# Minibinder variants against a restriction endonuclease domain-containing protein

The target was a restriction endonuclease domain-containing protein from unclassified Gemmatimonadota.

Target sequence: MAGMRWARLQEDVDCKLRRGAWYRVTHVAGLEAIVDVNRRPLAVPSYVIEIVSTPPHTWTVVPQRHGGARLAAELGPRYGVCPSCRHRARLEERARAMTCTRCKGRFDIAWDEDYLGDG

Starting binder sequence: GRSYSFSEIFAFLKRLFNRVDAERAASGAGASPEIQRDYDDRFNEASDDSQRLARQLLRAYERRQ

Predicted complex (target, then binder):
Amino acid sequence: MAGMRWARLQEDVDCKLRRGAWYRVTHVAGLEAIVDVNRRPLAVPSYVIEIVSTPPHTWTVVPQRHGGARLAAELGPRYGVCPSCRHRARLEERARAMTCTRCKGRFDIAWDEDYLGDG
Amino acid sequence: GRSYSFSEIFAFLKRLFNRVDAERAASGAGASPEIQRDYDDRFNEASDDSQRLARQLLRAYERRQ
């Protein structure tokens, strides 16, 4: 656990990271970070990610993008992303926590985080 | 206009941002005009989508400063 880090996209840019998903960080140097995406290294700008040193344990609440009508119809105006397996799921309104149907983990929902707000 | 991939735009901006950081550390003098002109030329010839992505990355960089 010591020295392990995780990254989540913190800017609404079109790159190969799933909005709201946490990925293991393998290296950070200057303006570049290397993250593990499906067991493949991906170089991303260090200034578009948030890096943490504690294992992520809450569902990210992700607002729908403009032009995301299909995903909005399927998942609602905001959806959850599992901190463990990155599965996208409908958020249960007023729930404090939710069990992921894919990985079976139970995690609190970060309602108050305002992830990618205004955007 | 020319379409650039995310990786290409990241590389162009990395060159520009490393120049700014080096100038700030060494003397406080402005960025190399050659590097700035090269970036401006590529930006001005880029497609609308590539320009939009470049602006998004520039804004993200500036927020972290």
């Amino acid at each position: 656990m010591a020295g392990m880090r995780w990254a989540r996209l913190q800017e609404d840019v079109d790159c190969k990271l799933r909005r709201g998903a946490w990925y293991r960080v393998t290296h950070v140097a200057g303006l570049e970070a290397i993250v593990d995406v499906n067991r493949r290294p991906l170089a991303v700008p260090s200034y578009v990610i948030e890096i943490v040193s504690t294992p992520p344990h809450t569902w990210t609440v992700v607002p729908q993008r403009h032009g995301g009508a299909r995903l909005a119809a399927e998942l609602g105006p905001r959806y959850g992303v599992c901190p463990s397996c990155r599965h996208r799921a409908r958020l249960e309104e007023r729930a404090r926590a939710m069990t992921c149907t894919r990985c079976k983990g139970r995690f609190d929902i970060a309602w108050d985080e305002d992830y990618l707000g205004d955007g | 206009g020319r379409s650039y991939s995310f990786s290409e735009i990241f590389a162009f901006l990395k060159r520009l941002f490393n120049r700014v950081d080096a100038e700030r550390a060494a003397s406080g003098a402005g960025a190399s005009p050659e590097i700035q002109r090269d970036y401006d030329d590529r930006f001005n010839e880029a497609s609308d989508d590539s320009q939009r992505l470049a602006r998004q990355l520039l804004r993200a960089y500036e927020r972290r400063q």

All structures and binding outcomes here were predicted by a computational model, and none was measured experimentally.

## 1. L57F/R63A

Applied to the starting binder, L57F/R63A gave a large predicted loss. Binder L57, on helix 3, had rested against target Y47, while binder R63 formed a salt bridge with target E11. The variant could not be placed reliably on the target. Added bulk or the missing charge could have been responsible.

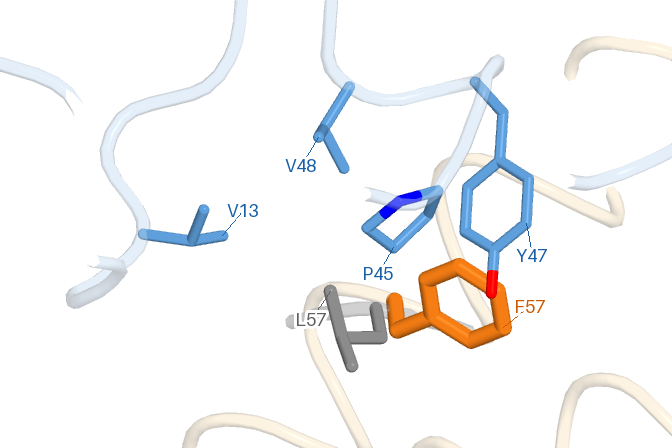
L57F overlaid on the earlier pose near target V13, P45, Y47 and V48, with the old side chain gray, the new one orange and target residues blue. Each close-up shows one of several predicted models, with close polar atoms joined by dashes; the text counts only contacts that most of the models share.

## 2. F10R/A60V

F10R/A60V produced a predicted loss. Binder F10, on helix 1, had covered target E32, A43, V44 and P45, and binder A60, on helix 3, lay against target E11. No dependable complex emerged. Charged arginine probably suited the largely nonpolar patch poorly, though its effect was not isolated.

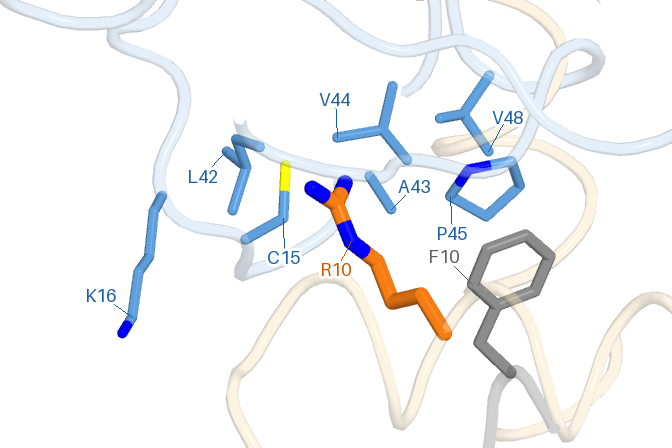
F10R overlaid on the earlier pose beside target A43, V44 and P45.

## 3. F10R/L53V

A large predicted loss followed F10R/L53V. The binder again lost its F10 ring, and its placement was uncertain. Binder L53, on helix 3, had only grazed target V13 and D14, but valine favors helices less than leucine and may have added to the cost.

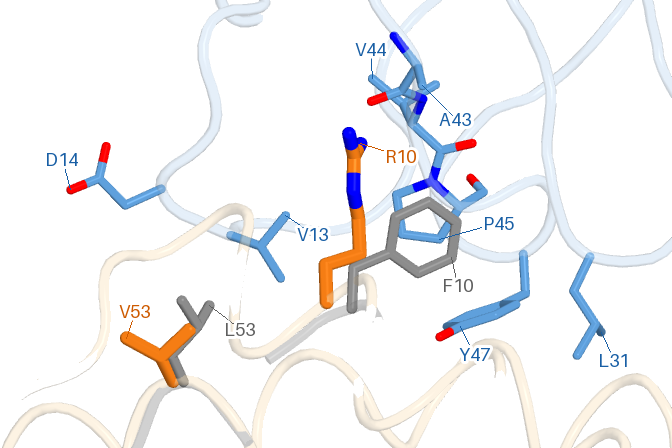
F10R/L53V superimposed on the earlier pose, with target V13, D14, A43, V44 and P45.

## 4. F10Y/L57F

F10Y/L57F came out as a predicted loss. It added a hydroxyl to the binder ring facing target A43 to P45 and enlarged the side chain facing target Y47. Without a trustworthy model of the complex, the cause stayed open. The starting binder remained the current lead.

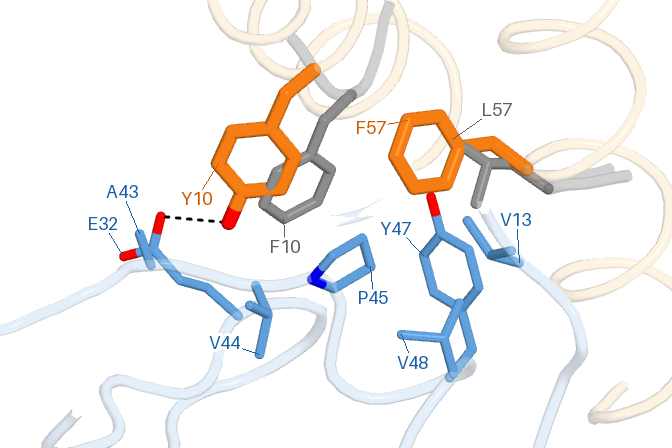
F10Y/L57F among target E32, A43, V44, P45 and Y47.

## 5. D38E/L58V

D38E/L58V gave a large predicted gain and became the current lead. Neither binder position 38, on helix 2, nor 58, on helix 3, touched the target consistently before or after. Elsewhere, binder A60 gained contact with target Y47. A subtle adjustment of the helices is possible, but the contacts do not explain a gain this large, and neither mutation can be credited alone.

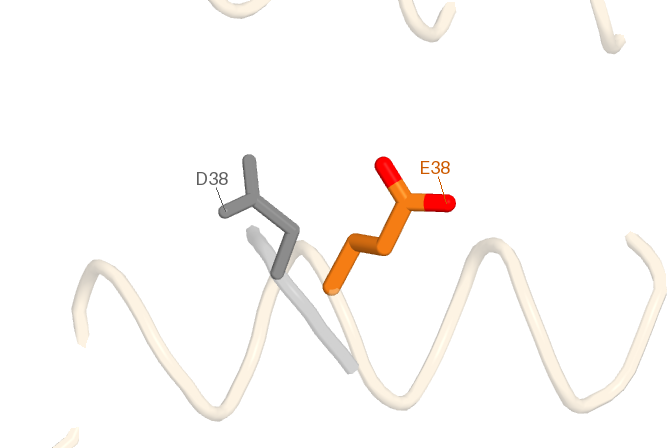
D38E, with no target residue near enough to be drawn.

## 6. N18E/R63K

Adding N18E/R63K brought a predicted gain, and both mutations were carried forward. Binder position 18, on helix 1, still only brushed target L31, and binder K63 kept the salt bridge to target E11, so these contacts offered no clear explanation. In this lead, binder Q56 and R64 hydrogen-bonded to the target backbone at D12 and S46, respectively.

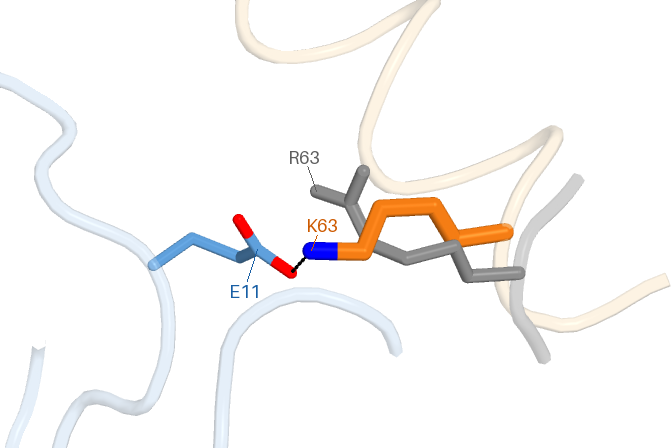
R63K beside target E11.

## 7. K14N/Q56W

With K14N/Q56W, the predicted loss was large. Binder K14, on helix 1, had formed a salt bridge with target E32, while binder Q56, on helix 3, touched target V13 and bonded to the D12 backbone. The new arrangement was uncertain, but asparagine lacks lysine's charge, and bulky tryptophan is unlikely to reproduce glutamine's bonding geometry.

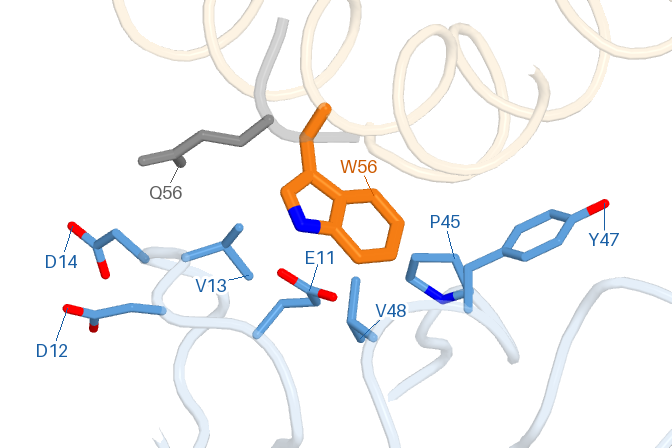
Q56W near target E11, D12, V13 and D14.

## 8. A60Y/Y61L

A60Y/Y61L led to a large predicted loss. Binder A60 had fitted against target E11 and Y47, and neighboring Y61 against target L31 and Y47. No reliable binding mode was found. Tyrosine may have crowded the alanine site, while leucine gave up a broad aromatic face.

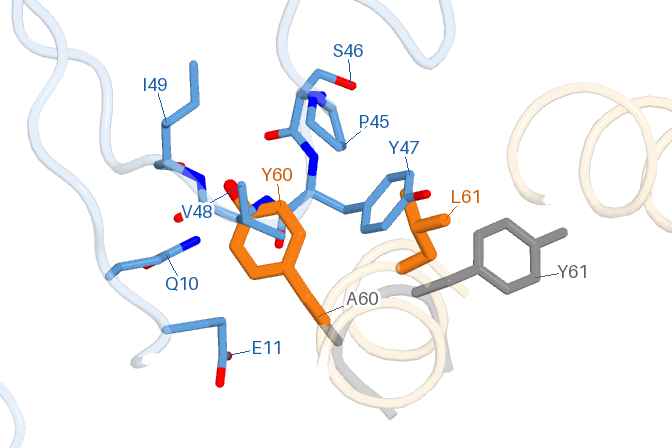
A60Y/Y61L overlaid on the earlier pose near target E11, Y47 and V48.

## 9. K14N/R64S

The result of K14N/R64S was a predicted loss. Binder N14 touched target L31, but the salt bridge to target E32 was gone. On helix 3, binder S64 only skimmed target Y47 and lacked arginine's bond to the target S46 backbone. Binder Q56 also lost its backbone bond. The shorter, neutral side chains apparently could not replace the long, basic ones.

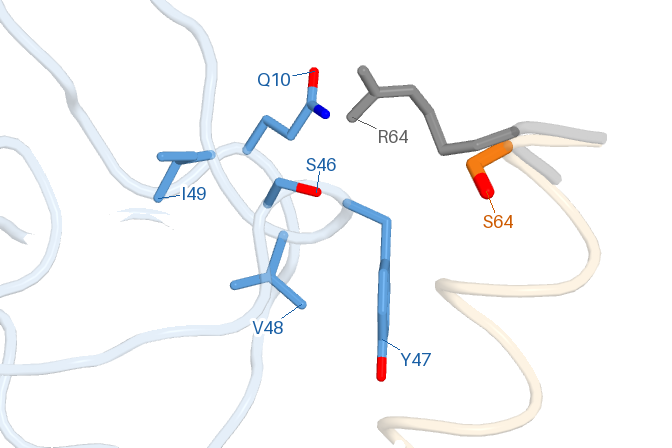
R64S beside target S46, Y47 and I49.

## 10. F6V/A60N

F6V/A60N showed a large predicted loss. Binder F6, on helix 1, had lain against target C15 and P45. The variant's placement was unresolved, but valine may have been too short for that nonpolar surface, and asparagine too large or polar to replace binder A60.

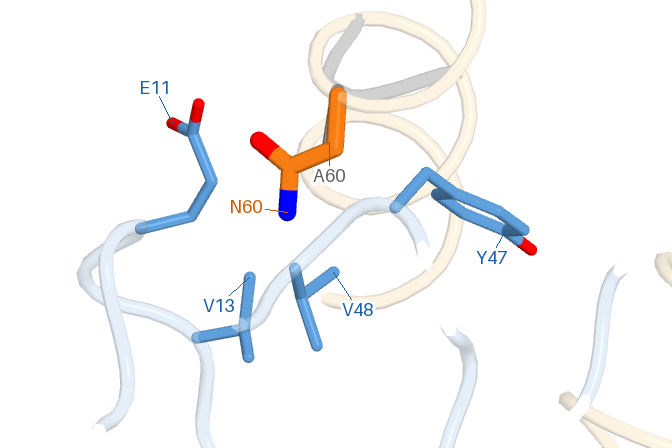
A60N superimposed on the earlier pose among target E11, V13, Y47 and V48.

## 11. F6R/F17Y

For F6R/F17Y, a large loss was predicted. A charge replaced the binder ring facing target C15 and P45, and binder F17, which met target Y47 from helix 1, acquired a hydroxyl. No dependable complex was obtained, although burying either polar group could have been costly.

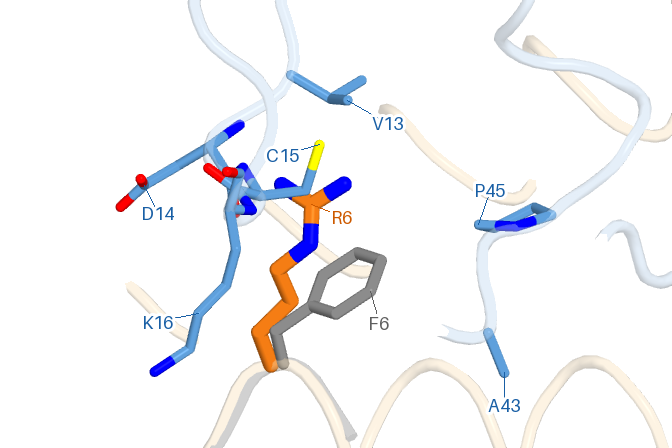
F6R overlaid on the earlier pose near target C15, K16 and P45.

## 12. F10I/L53I

F10I/L53I left predicted binding essentially unchanged, and the current lead was retained. Binder I10 kept contact with target A43, V44 and P45 but not E32, and binder I53 grazed target D14. Binder Q56 lost its bond to target D12. This suggested that hydrophobic bulk mattered more than aromaticity at position 10, and that the Q56 bond was dispensable here.

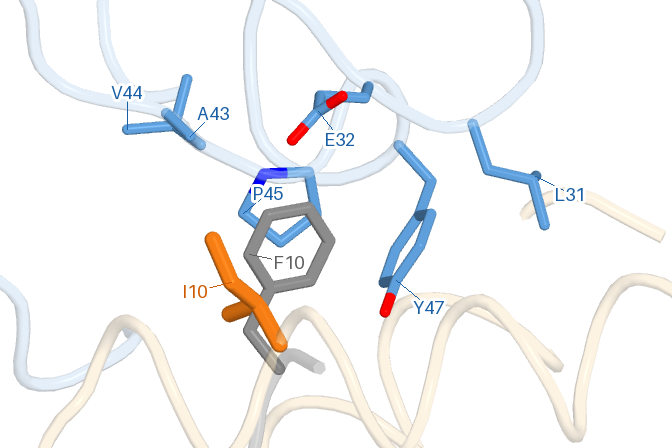
F10I facing target E32, A43, V44 and P45.

## 13. F10Y/L53V

F10Y/L53V resulted in a large predicted loss. Binder Y10 still covered target A43 to P45 and now hydrogen-bonded to target E32, which lost its salt bridge with binder K14. Binder V53 made no lasting target contact. The hydroxyl may have competed with the lysine, though L53V was also part of the large loss in variant 3.

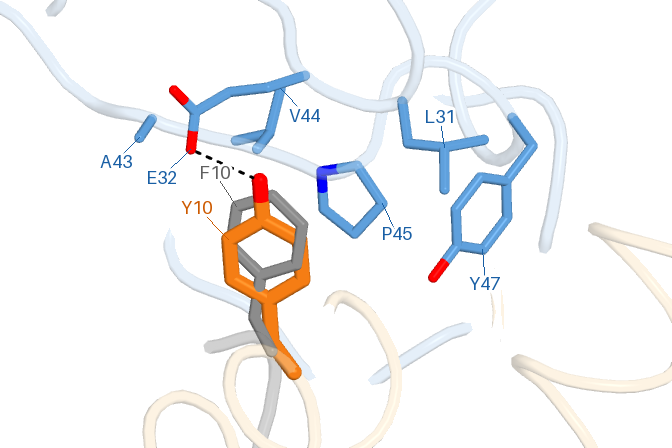
F10Y next to target E32, A43, V44 and P45.

## 14. A60T/R64M

A large predicted loss accompanied A60T/R64M. Binder T60 reached target V48 as well as E11 and Y47. Binder M64 stayed against target Y47, but its side chain could not donate a hydrogen bond to the target S46 backbone. That missing bond, or a branched side chain in a tight space, may have outweighed the added contact.

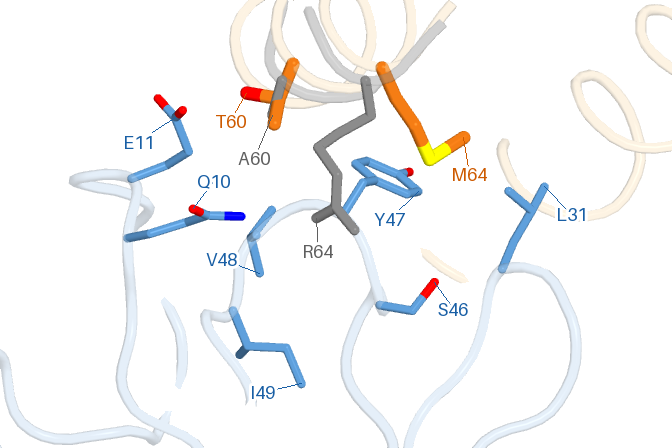
A60T/R64M with target E11, S46, Y47 and V48.

## 15. A60M/R64N

A60M/R64N incurred a large predicted loss. Binder M60 spread across target E11, V13, Y47 and V48, while binder N64 touched target Y47 without bonding to target S46. Binder F17 and L57 both lost contact with target Y47, suggesting that methionine made room for itself at its neighbors' expense, although the mutations were not tested separately.

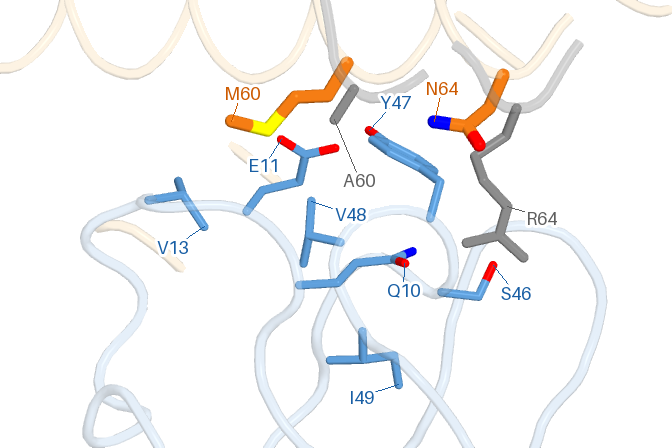
A60M/R64N with target E11, V13, S46, Y47 and V48.

## 16. F6Y/Q56M

A loss was predicted for F6Y/Q56M. Binder Y6 stayed against target C15 and P45 and added a hydrogen bond to the target A43 backbone. Binder M56 contacted target D12 and V13 without glutamine's backbone bond. The new bond may not have repaid the cost of taking the hydroxyl out of water, but either mutation could have been responsible.

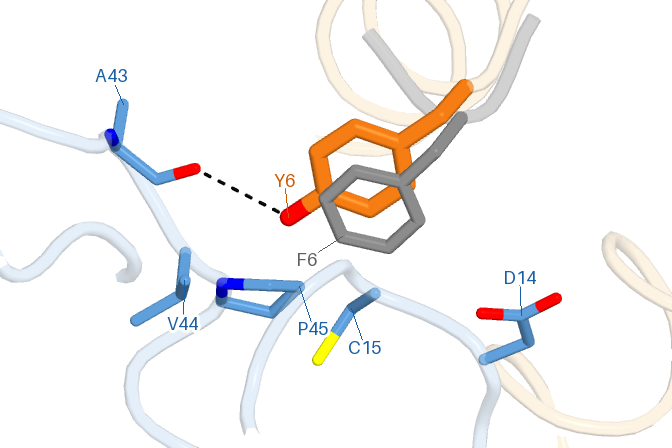
F6Y beside target C15, A43 and P45.

## 17. F6Y/Y61K

F6Y/Y61K gave a large predicted loss. The binder could no longer be positioned with confidence. Since F6Y had been compatible with a defined complex in variant 16, suspicion fell on lysine replacing the binder Y61 ring against target L31 and Y47.

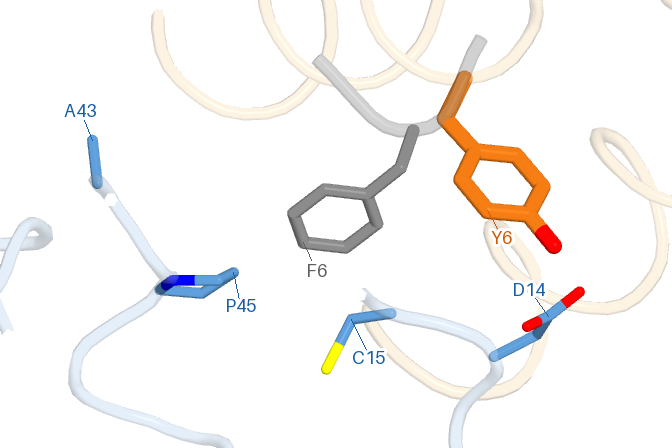
F6Y overlaid on the earlier pose near target D14, C15, A43 and P45.

## 18. F10A/L53E

The predicted loss from F10A/L53E was large. Alanine removed most of the binder side chain covering target A43 to P45, and glutamate put a negative charge where binder L53 had brushed target V13 and the acidic D14. Lost packing and charge repulsion were both plausible, but no reliable complex was available to check them.

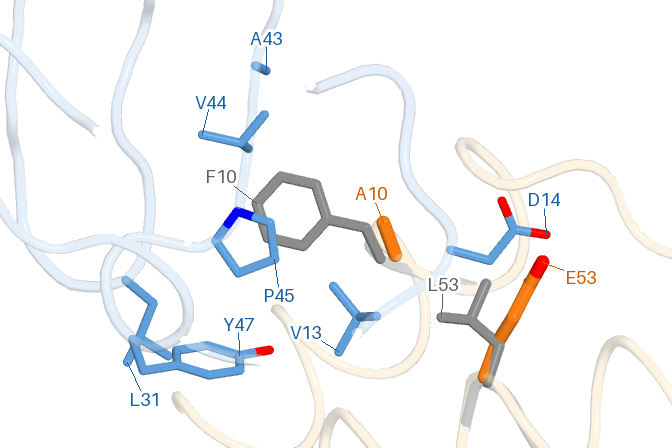
F10A/L53E superimposed on the earlier pose, with target V13, D14, A43, V44 and P45.

## The best design and what the target favors

The best design was variant 6, carrying N18E/D38E/L58V/R63K. It showed a large predicted gain over the start, and its interface was modelled with confidence.

Final binder sequence: GRSYSFSEIFAFLKRLFERVDAERAASGAGASPEIQREYDDRFNEASDDSQRLARQLVRAYEKRQ

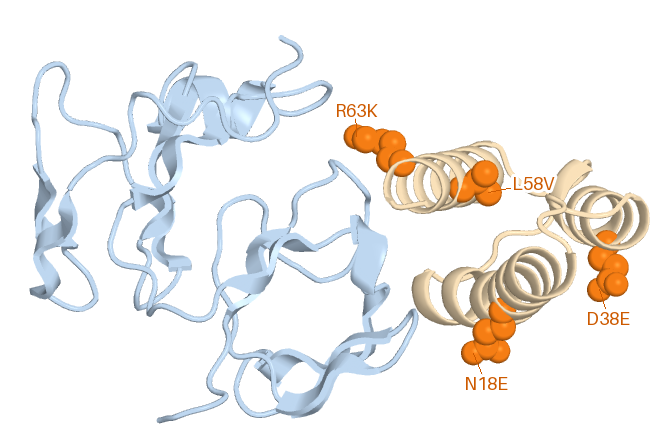
The whole final complex, with the target pale blue, the binder pale orange and side chains that differ from the start as orange spheres.

The predictions favored a hydrophobic face built from binder helices 1 and 3. Binder F6 covered target C15 and P45, and position 10 suited a large nonpolar residue, phenylalanine or isoleucine, over target A43 to P45. Binder F17, L57, A60, Y61 and R64 surrounded target Y47, with a small side chain preferred at 60 and an aromatic one at 61.

Around that face, the predictions favored positive charges at binder 14 and 63, opposite target E32 and E11, and hydrogen-bond donors at binder 64 and, less clearly, 56 for the target backbone. They also favored keeping binder E18, E38 and V58, despite little or no direct contact.

Variants fared worse when they put charges, hydroxyls or small residues at binder 6 or 10, enlarged 57 or 60, placed valine or glutamate at 53, or replaced K14, Q56, Y61 or R64. Because mutations always came in pairs, these preferences for individual positions remain inferences.